# Fitting a minibinder to a nucleotidyltransferase surface

This site on a nucleotidyltransferase family protein from Thiocystis violascens poses a mixed chemical problem. Aromatic and aliphatic side chains lie among histidines, arginines and acidic residues, so a binder must cover oily surface without leaving polar groups buried and unpaired.

Target: MIPNHSHDGVLPPFLPGGSPAEKGAMAPYRAELFEVIQRFGNTKERREILEGLVNYRNALRAAGIHSGFQWLDGSFVEDCEKIRGRPPKDIDIITFSVRPDAVSESASWREFVLSRPDLFDPETTKLHFRCDAYFVDLSVNPVHLVAHTRYWFGLFSHQRDTFLWKGMIEVPFGRNDSDVELLLSSEIQNAS

Starting binder, 63 residues: DDDDFFDVYLLYLFQRAEKYAEKMGDDELLRELERLKKIVNDDAEAFDDAISFLENFLKSRKR

Modelled complex:
């Protein structure tokens, strides 16, 4: 469940009154993508970003990347309309997934990654999908995976300009988004 | 695989730094970048420092 925003307009880094050892008491807060759309898809600008996110997830699937989960962050998960007087421009995401079977060997994976800036270069994914997108490869050596995950968690847990400690959302990433695509299409029709 | 210790974003940072070094004909920098890749491969704790170094390097080389 996605908690309410704090007075600073961010998701809280942990739930007040709960034990830090309690499951779900700390960010990332686990939610289904349809919950994210229902909570954050309340404006045309936000629905356009969410459409971009679904398109990005489909582009990953088209490339053979279709398992794992994503962290959702940035001003998109904040109450930036109230706090800053304007909508978010994009969504920050990290996809945690495994390599496509066709490029699972290390050298071929590195070549594939560098050949696909549309999937893996944040500057390009931001332009194409409105997603400032990063990718954590679950196939790397486990000690390195821990270091990578710790770095990205730390970076995503702080608001960019203020370094305010903040929460983020975790959503599953699977083979399709058919239920979400139907919901998002319905929201767009109703808003017009 | 034993040979793949790089984060995807780190790969792009190295590529950009290498392209800069090649454009400038800076063979010493190319050797330094190869040494940094080895350090990161051999020590997972070097990951944060490598990203910070490459980001600062690339930022300082903007026009």
């Amino acid at each position: 469940m996605i908690p309410n925003h704090s007075h600073d307009g961010v998701l809280p880094p942990f739930l007040p009154g709960g034990s830090p050892a309690e499951k779900g008491a700390m960010a990332p807060y686990r939610a289904e993508l349809f919950e994210v759309i229902q909570r954050f898809g309340n404006t045309k600008e936000r629905r356009e970003i969410l459409e971009g996110l679904v398109n990005y997830r489909n582009a990953l699937r088209a490339a053979g990347i279709h398992s794992g989960f994503q962290w959702l962050d940035g001003s998109f998960v904040e109450d930036c309309e109230k706090i800053r007087g304007r909508p978010p421009k994009d969504i920050d995401i990290i996809t945690f997934s495994v390599r496509p079977d066709a490029v699972s060997e290390s050298a071929s994976w590195r070549e594939f990654v560098l050949s696909r800036p549309d999937l893996f270069d944040p500057e390009t994914t931001k332009l194409h999908f409105r997603c400032d997108a990063y990718f954590v490869d679950l196939s790397v050596n486990p000690v390195h995976l821990v270091a990578h995950t710790r770095y990205w968690f730390g970076l995503f847990s702080h608001q960019r300009d203020t370094f305010l400690w903040k929460g983020m959302i975790e959503v599953p990433f699977g083979r399709n988004d058919s239920d979400v695509e139907l919901l998002l299409s319905s929201e767009i029709q109703n808003a017009s | 695989d034993d040979d793949d210790f790089f984060d995807v974003y780190l790969l792009y940072l190295f590529q950009r730094a290498e392209k800069y070094a090649e454009k400038m004909g800076d063979d010493e920098l190319l050797r330094e970048l190869e040494r940094l890749k080895k350090i990161v491969n051999d020590d997972a704790e070097a990951f944060d420092d490598a990203i910070s170094f490459l980001e600062n390097f690339l930022k300082s080389r903007k026009r």

All structures here are computed, and every effect on binding is a prediction rather than a measurement. Mutations are always in the binder, and residues numbered 99 or higher belong to the target. Each variant is built on and compared with the reference, the best design so far.

## The N-terminal loop and its neighbours

Problem: Is the p.Phe5Gln + p.Arg16Lys variant predicted to bind more tightly than the starting binder?

Solution: Yes, more tightly, and it becomes the reference. Gln5 keeps phenylalanine's contacts with target His144 and His148, and its amide adds a hydrogen bond to the backbone of Asn141. Lys16 preserves the salt bridges to Asp121 and Glu123. Elsewhere, binder Asp4 trades Arg99 for Arg110 and Ser106, and Lys62 pairs with Glu123. The added polar contacts may help, but neither mutation is tested alone.

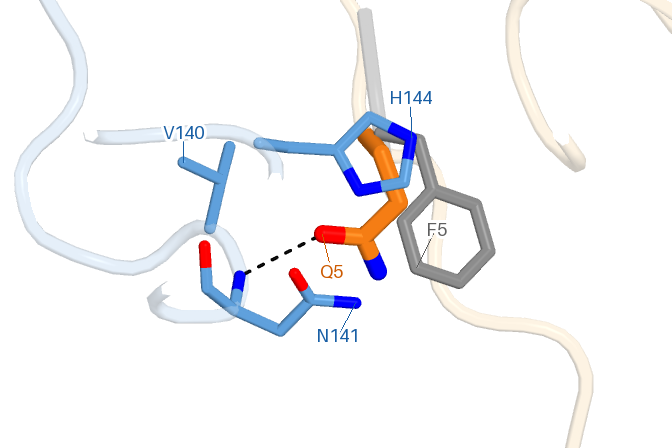
The p.Phe5Gln site beside target Val140, Asn141 and His144, with the old side chain gray, the new one orange and target residues blue. Throughout, dashed lines are the polar contacts of just the one model drawn; the discussion ignores those that don't recur across predictions.

Problem: How does p.Asp3Tyr + p.Gln15Asp affect the computed favourability of binding?

Solution: It is essentially unaffected, so the reference stays. Tyr3 gives up aspartate's hydrogen bond to target Ser106, while Asp15 rests against Leu114 as glutamine does. The bond from position 3 appears dispensable.

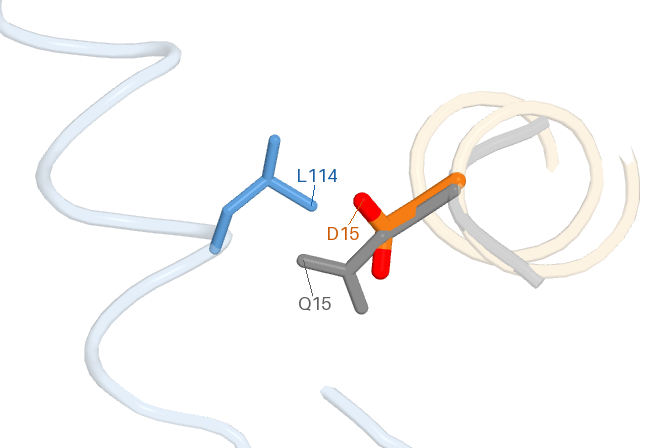
The p.Gln15Asp site beside target Leu114.

Problem: Would p.Gln5Met + p.Tyr9Met + p.Ala44Leu likely compromise the binder's modelled hold?

Solution: Yes, severely. Met5 lacks an amide and loses target Asn141. Met9 still touches Tyr134 and Trp152 but misses Pro122, which the tyrosine ring covers. Leu44 adds bulk against Val143 and His144 without finding new partners. Any of these could contribute.

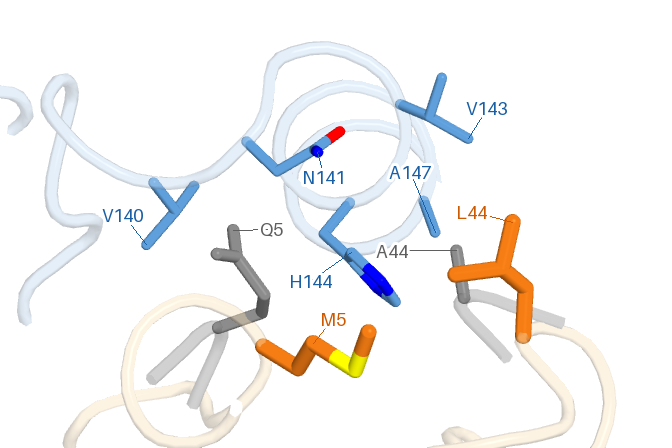
The p.Gln5Met and p.Ala44Leu sites with target Asn141, Val143 and His144.

Problem: Is p.Asp7Trp + p.Asn41Leu bad news for predicted binding?

Solution: Yes, very bad news. Trp7 gains packing on target Tyr151 but forfeits aspartate's hydrogen bond to Trp152. Position 41 loses its backbone hydrogen bond to His144, and binder Phe47 slips from His148 to Ala147. Extra oily surface apparently fails to repay these losses.

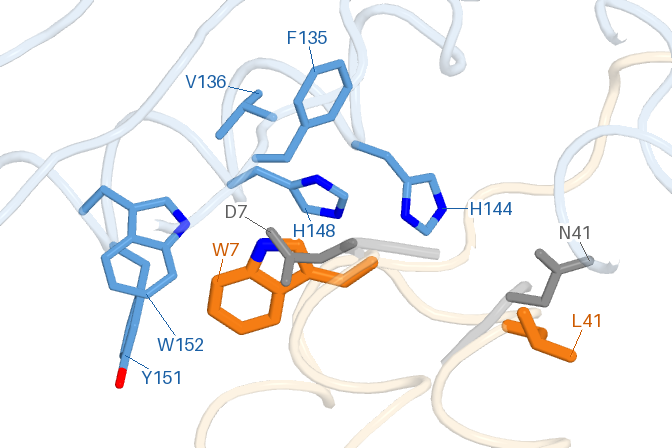
The p.Asp7Trp and p.Asn41Leu sites with target His144, Tyr151 and Trp152.

Problem: Does p.Leu11Val + p.Tyr12Trp + p.Asn41Tyr enhance predicted binding?

Solution: No, it reduces it. The shorter Val11 touches target Leu114 instead of Arg110 and Val113. Trp12 keeps tyrosine's packing and its hydrogen bond to the Val113 backbone, but not the one to Leu114. Tyr41 retains the backbone bond to His144. The cost cannot be assigned to one mutation.

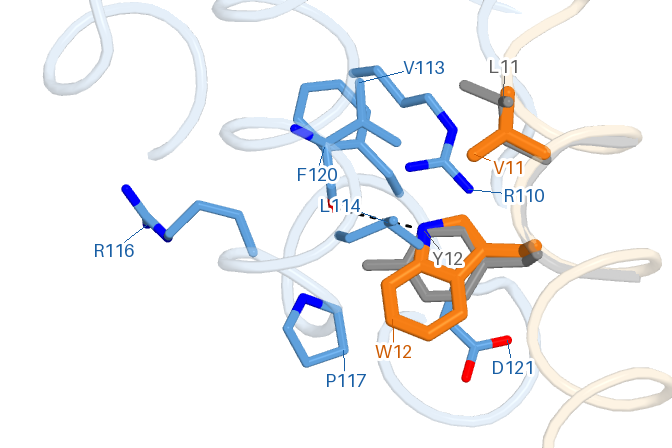
The p.Tyr12Trp and p.Leu11Val sites with target Arg110, Val113, Leu114 and Phe120.

Problem: Is predicted binding better after p.Gln5Arg + p.Ile51Leu, or not?

Solution: Not better; it is about the same. Arg5 keeps only the packing on target His144, and Leu51 takes over isoleucine's contact with Tyr151. Binder Asp3 now hydrogen-bonds to Asn141 and Asp4 pairs with Arg99, so the loop may compensate for losing glutamine.

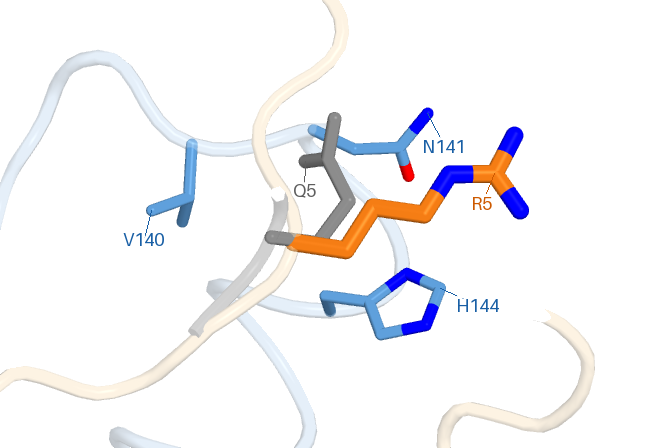
The p.Gln5Arg site with target Val140, Asn141 and His144.

Problem: Is the p.Asp4His + p.Gln5Leu + p.Asn41Ser variant expected to bind more tightly than the reference?

Solution: No, more weakly. His4 leaves target Ser106 and Arg110 for Asn141. Leu5 loses glutamine's hydrogen bonds, Ser41 loses the backbone bond to His144, and both merely graze that histidine. Shedding these polar contacts together is a plausible cause.

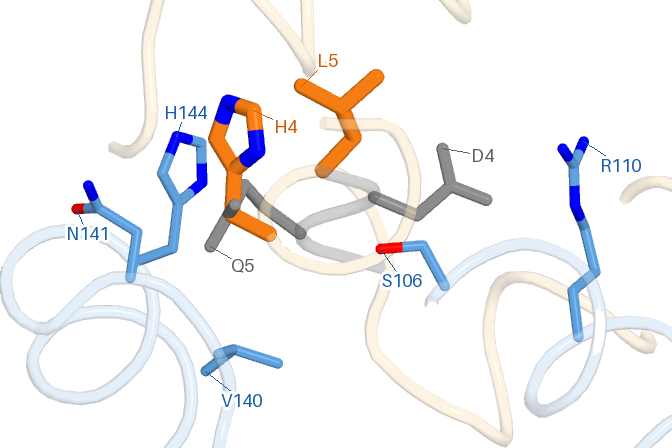
The p.Gln5Leu and p.Asp4His sites with target Ser106, Arg110, Asn141 and His144.

## The rim of the interface

Problem: How does the computed favourability of binding respond to p.Gln15Met + p.Val40Asn?

Solution: It falls sharply, and the complex cannot be modelled reliably. In the reference, Gln15 lies against target Leu114 and the Val40 backbone hydrogen-bonds to His144. With no trustworthy new contacts, the cause remains open.

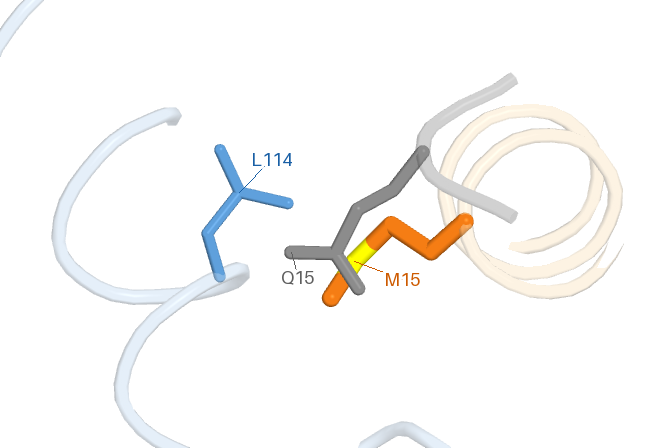
The p.Gln15Met site beside target Leu114.

Problem: Would p.Asp4Gln + p.Ala44Asn be expected to weaken the binder's hold?

Solution: Yes, it probably would. Neutral Gln4 still touches target Ser106 but loses the backbone hydrogen bond to it and the salt bridge to Arg110. Asn44 keeps alanine's packing on Val143 and His144, while neighbouring Glu45 parts from Arg150. Losing charge pairs in both regions may matter.

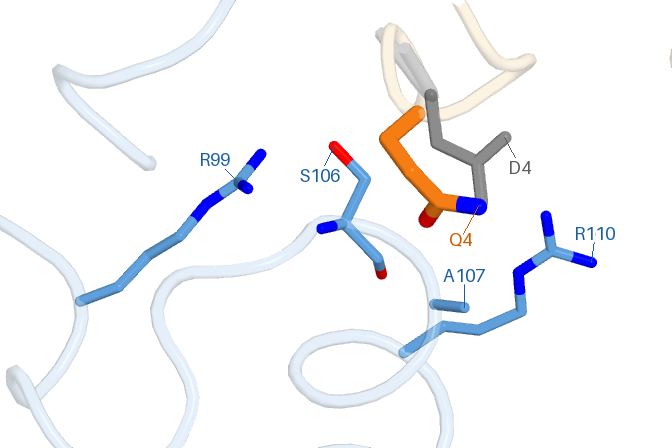
The p.Asp4Gln site with target Arg99, Ser106 and Arg110.

Problem: Is p.Ala44Asn + p.Ile51Leu bad news for modelled binding?

Solution: No, neither good nor bad. Asn44 moves from target Val143 and His144 to Arg150, and Leu51 stays on Tyr151. Binder Asp3 takes over Arg110 from Asp4. Asparagine can thus be tolerated at 44, which casts suspicion on Gln4 in the previous variant, although the contacts at 44 differ.

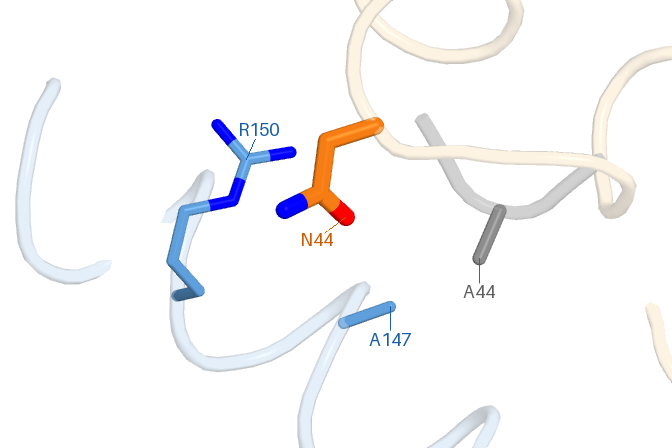
The p.Ala44Asn site with target Ala147 and Arg150, with the old binder laid onto the new pose.

## The faces of helices 1 and 3

Problem: Does p.Leu11Val + p.Phe47Leu + p.Ile51Leu enhance computed binding?

Solution: No, it greatly reduces it. Val11 again trades target Arg110 and Val113 for Leu114. Leu47 keeps His148 but loses the phenyl ring's contact with Tyr151, which Leu51 still touches. Binder Asp7 also detaches from Trp152. Since Leu51 is tolerated in other variants, positions 11 and 47 are the likelier causes.

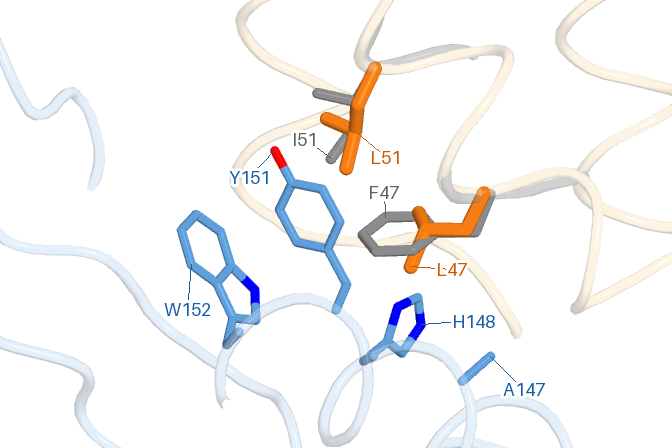
The p.Phe47Leu and p.Ile51Leu sites with target His148, Tyr151 and Trp152.

Problem: Is modelled binding better after p.Asp43Tyr + p.Asp48Glu?

Solution: No, it is about the same. Position 43 only brushes target His144 either way. The longer Glu48 stays on Tyr151 and reaches Arg150, but binder Glu45 lets go of that arginine. One salt bridge seems simply to replace another.

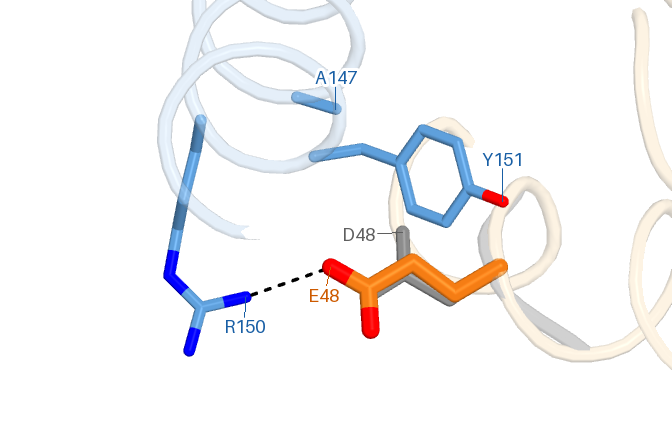
The p.Asp48Glu site with target Ala147, Arg150 and Tyr151.

Problem: Is the p.Asp3Tyr + p.Tyr12Val + p.Asp48Ala variant predicted to bind more tightly?

Solution: No, binding is essentially unchanged. Tyr3 again loses target Ser106, and Ala48 keeps the contact with Tyr151. Val12 retains Phe120 and Asp121 but gives up Pro117 and all packing and hydrogen bonding with Val113 and Leu114. The contacts do not explain why this costs so little; another mutation may offset it.

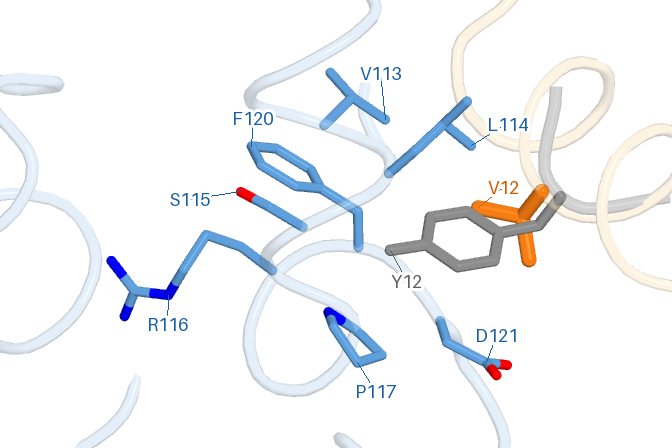
The p.Tyr12Val site with target Val113, Leu114, Pro117, Phe120 and Asp121.

Problem: What does p.Asp4Asn + p.Ile51Thr do to the predicted favourability of binding?

Solution: It leaves it about level. Asn4 replaces the salt bridge to target Arg110 with a hydrogen bond, and its backbone bonds to Arg99 instead of Ser106. Thr51 still packs on Tyr151. A short polar side chain seems sufficient at 4, even without charge.

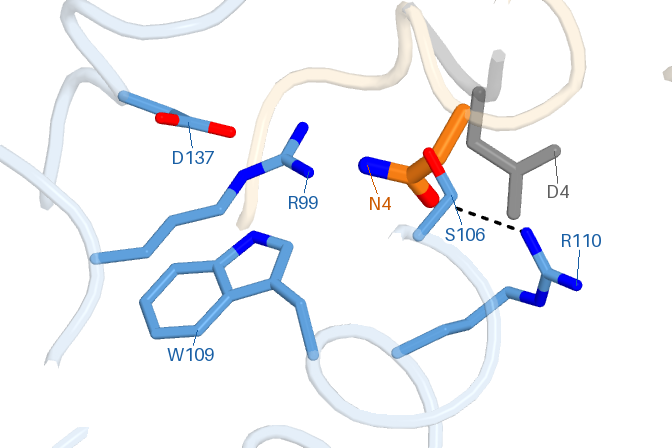
The p.Asp4Asn site with target Arg99, Ser106 and Arg110.

Problem: Would p.Leu11Ile + p.Ala44Pro + p.Asp48Ala likely compromise the modelled hold?

Solution: Unlikely; the hold is predicted to tighten, and this variant becomes the reference. Ile11 shifts from target Arg110 and Val113 to Leu114. Pro44 keeps Val143 and His144, and Ala48 keeps Tyr151. Proline may steady the start of helix 3, and alanine removes a charge beside an aromatic ring, but no mutation is isolated. Val11 makes the same shift in variants that fare worse, so that shift alone is no explanation.

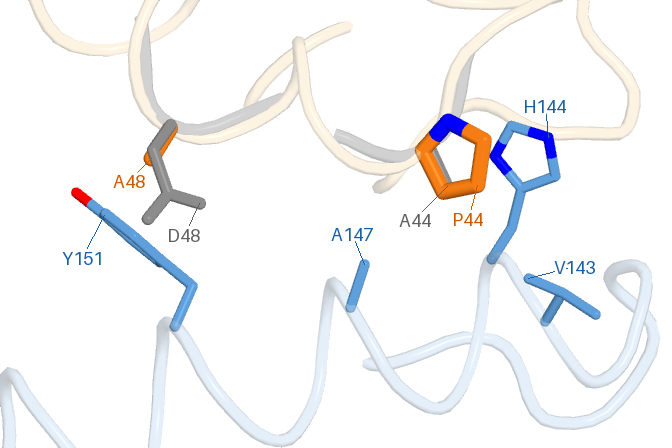
The p.Ala44Pro and p.Asp48Ala sites with target Val143, His144 and Tyr151.

Problem: Is p.Phe6Arg + p.Lys16Asn bad news for computed binding?

Solution: Yes, very; no dependable pose emerges. In the reference, Phe6 only skims target Val140 and His148, while Lys16 pairs with Asp121 and Glu123. Neutral asparagine cannot form those salt bridges, a plausible cause, though Arg6 may also contribute.

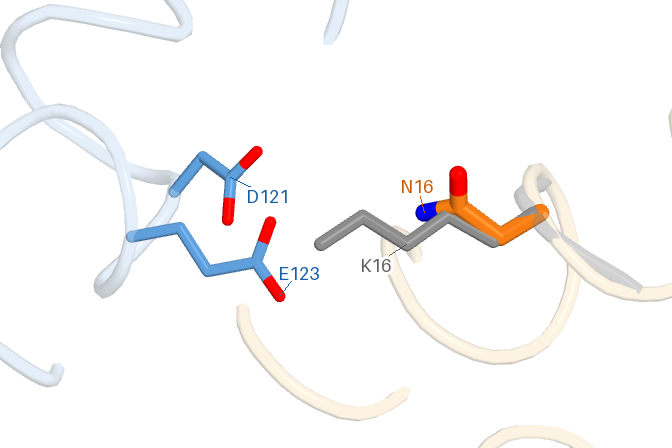
The p.Lys16Asn site with target Asp121 and Glu123, with the variant laid onto the earlier design's pose.

Problem: Does p.Asp3Tyr + p.Val8Pro + p.Asp43Glu enhance predicted binding?

Solution: No, binding is about unaltered. Neither Tyr3 nor Glu43 holds a lasting target contact, and the aspartates they replace offer little. Pro8 loses target Trp109 but keeps Val113, Phe120 and Phe135, suggesting that either compact nonpolar residue suits this patch.

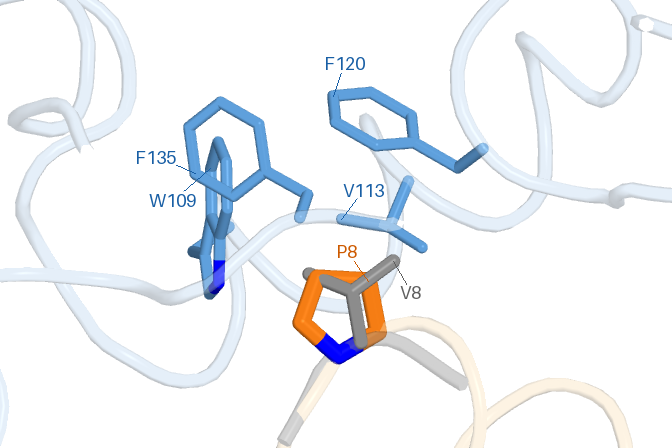
The p.Val8Pro site with target Trp109, Val113, Phe120 and Phe135.

Problem: Is computed binding better after p.Gln15Leu + p.Val40His + p.Pro44Trp, or not?

Solution: Not. It is far worse, with no reliable placement of the binder. In the reference, Gln15 touches target Leu114, Val40 grazes His144, and Pro44 sits against Val143 and His144. Tryptophan may be too large there, but an earlier variant altered at 15 and 40 also loses its pose.

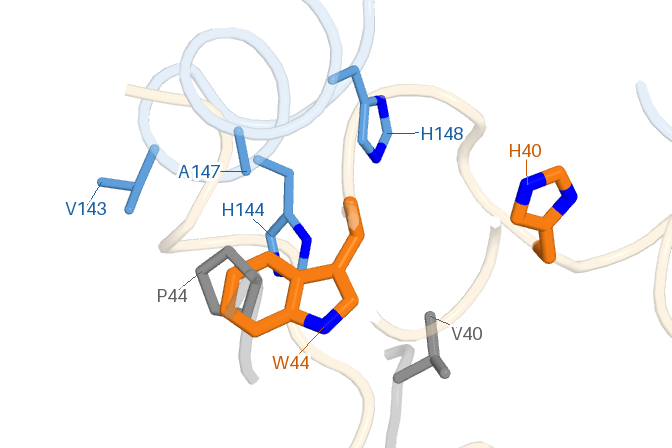
The p.Pro44Trp and p.Val40His sites with target Val143, His144 and His148, with the variant laid onto the earlier design's pose.

## The whole interface

The best design carries p.Phe5Gln + p.Leu11Ile + p.Arg16Lys + p.Ala44Pro + p.Asp48Ala. It is predicted to bind better than the starting binder, with a confidently modelled interface.

Final binder: DDDDQFDVYLIYLFQKAEKYAEKMGDDELLRELERLKKIVNDDPEAFADAISFLENFLKSRKR

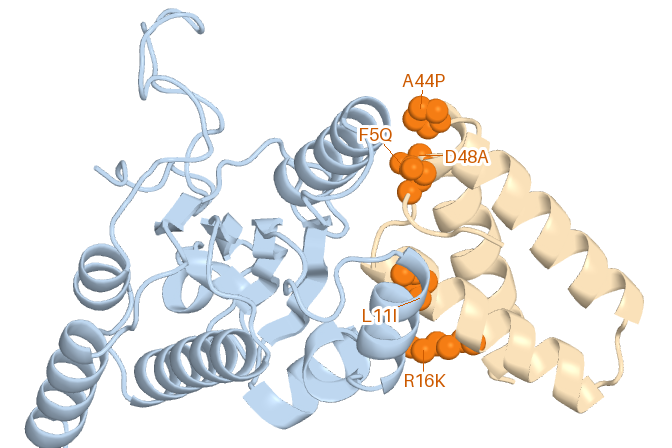
The final complex, with the target pale blue, the binder pale orange and side chains that differ from the start as orange spheres.

## What the target wants

Along binder helix 1, the predictions favor a compact nonpolar residue at 8 against target Val113, Phe120 and Phe135, tyrosine at 9 over Pro122, Tyr134 and Trp152, isoleucine at 11 beside Leu114, and a positive charge at 16 for Asp121 and Glu123. Tyr12 makes broad contact, although a variant with valine there holds level.

In the binder's loop, they favor aspartate or asparagine at 4, a long polar residue such as glutamine at 5, and Asp7 to hydrogen-bond with target Trp152. Farther along, they favor Asn41 and a small residue such as proline at 44 near target His144, an acid within reach of Arg150, and Phe47 against His148 and Tyr151, with Ala48 alongside. Binder positions 3, 43 and 51 appear tolerant.

The predictions argue against bulk at 7 or 44, methionine or leucine at 5 or 15, valine at 11, replacing Val40 or Asn41, and removing the rings at 6, 9 and 47 or the charge at 16. Each warning comes from combined mutations, so none is established for a single position.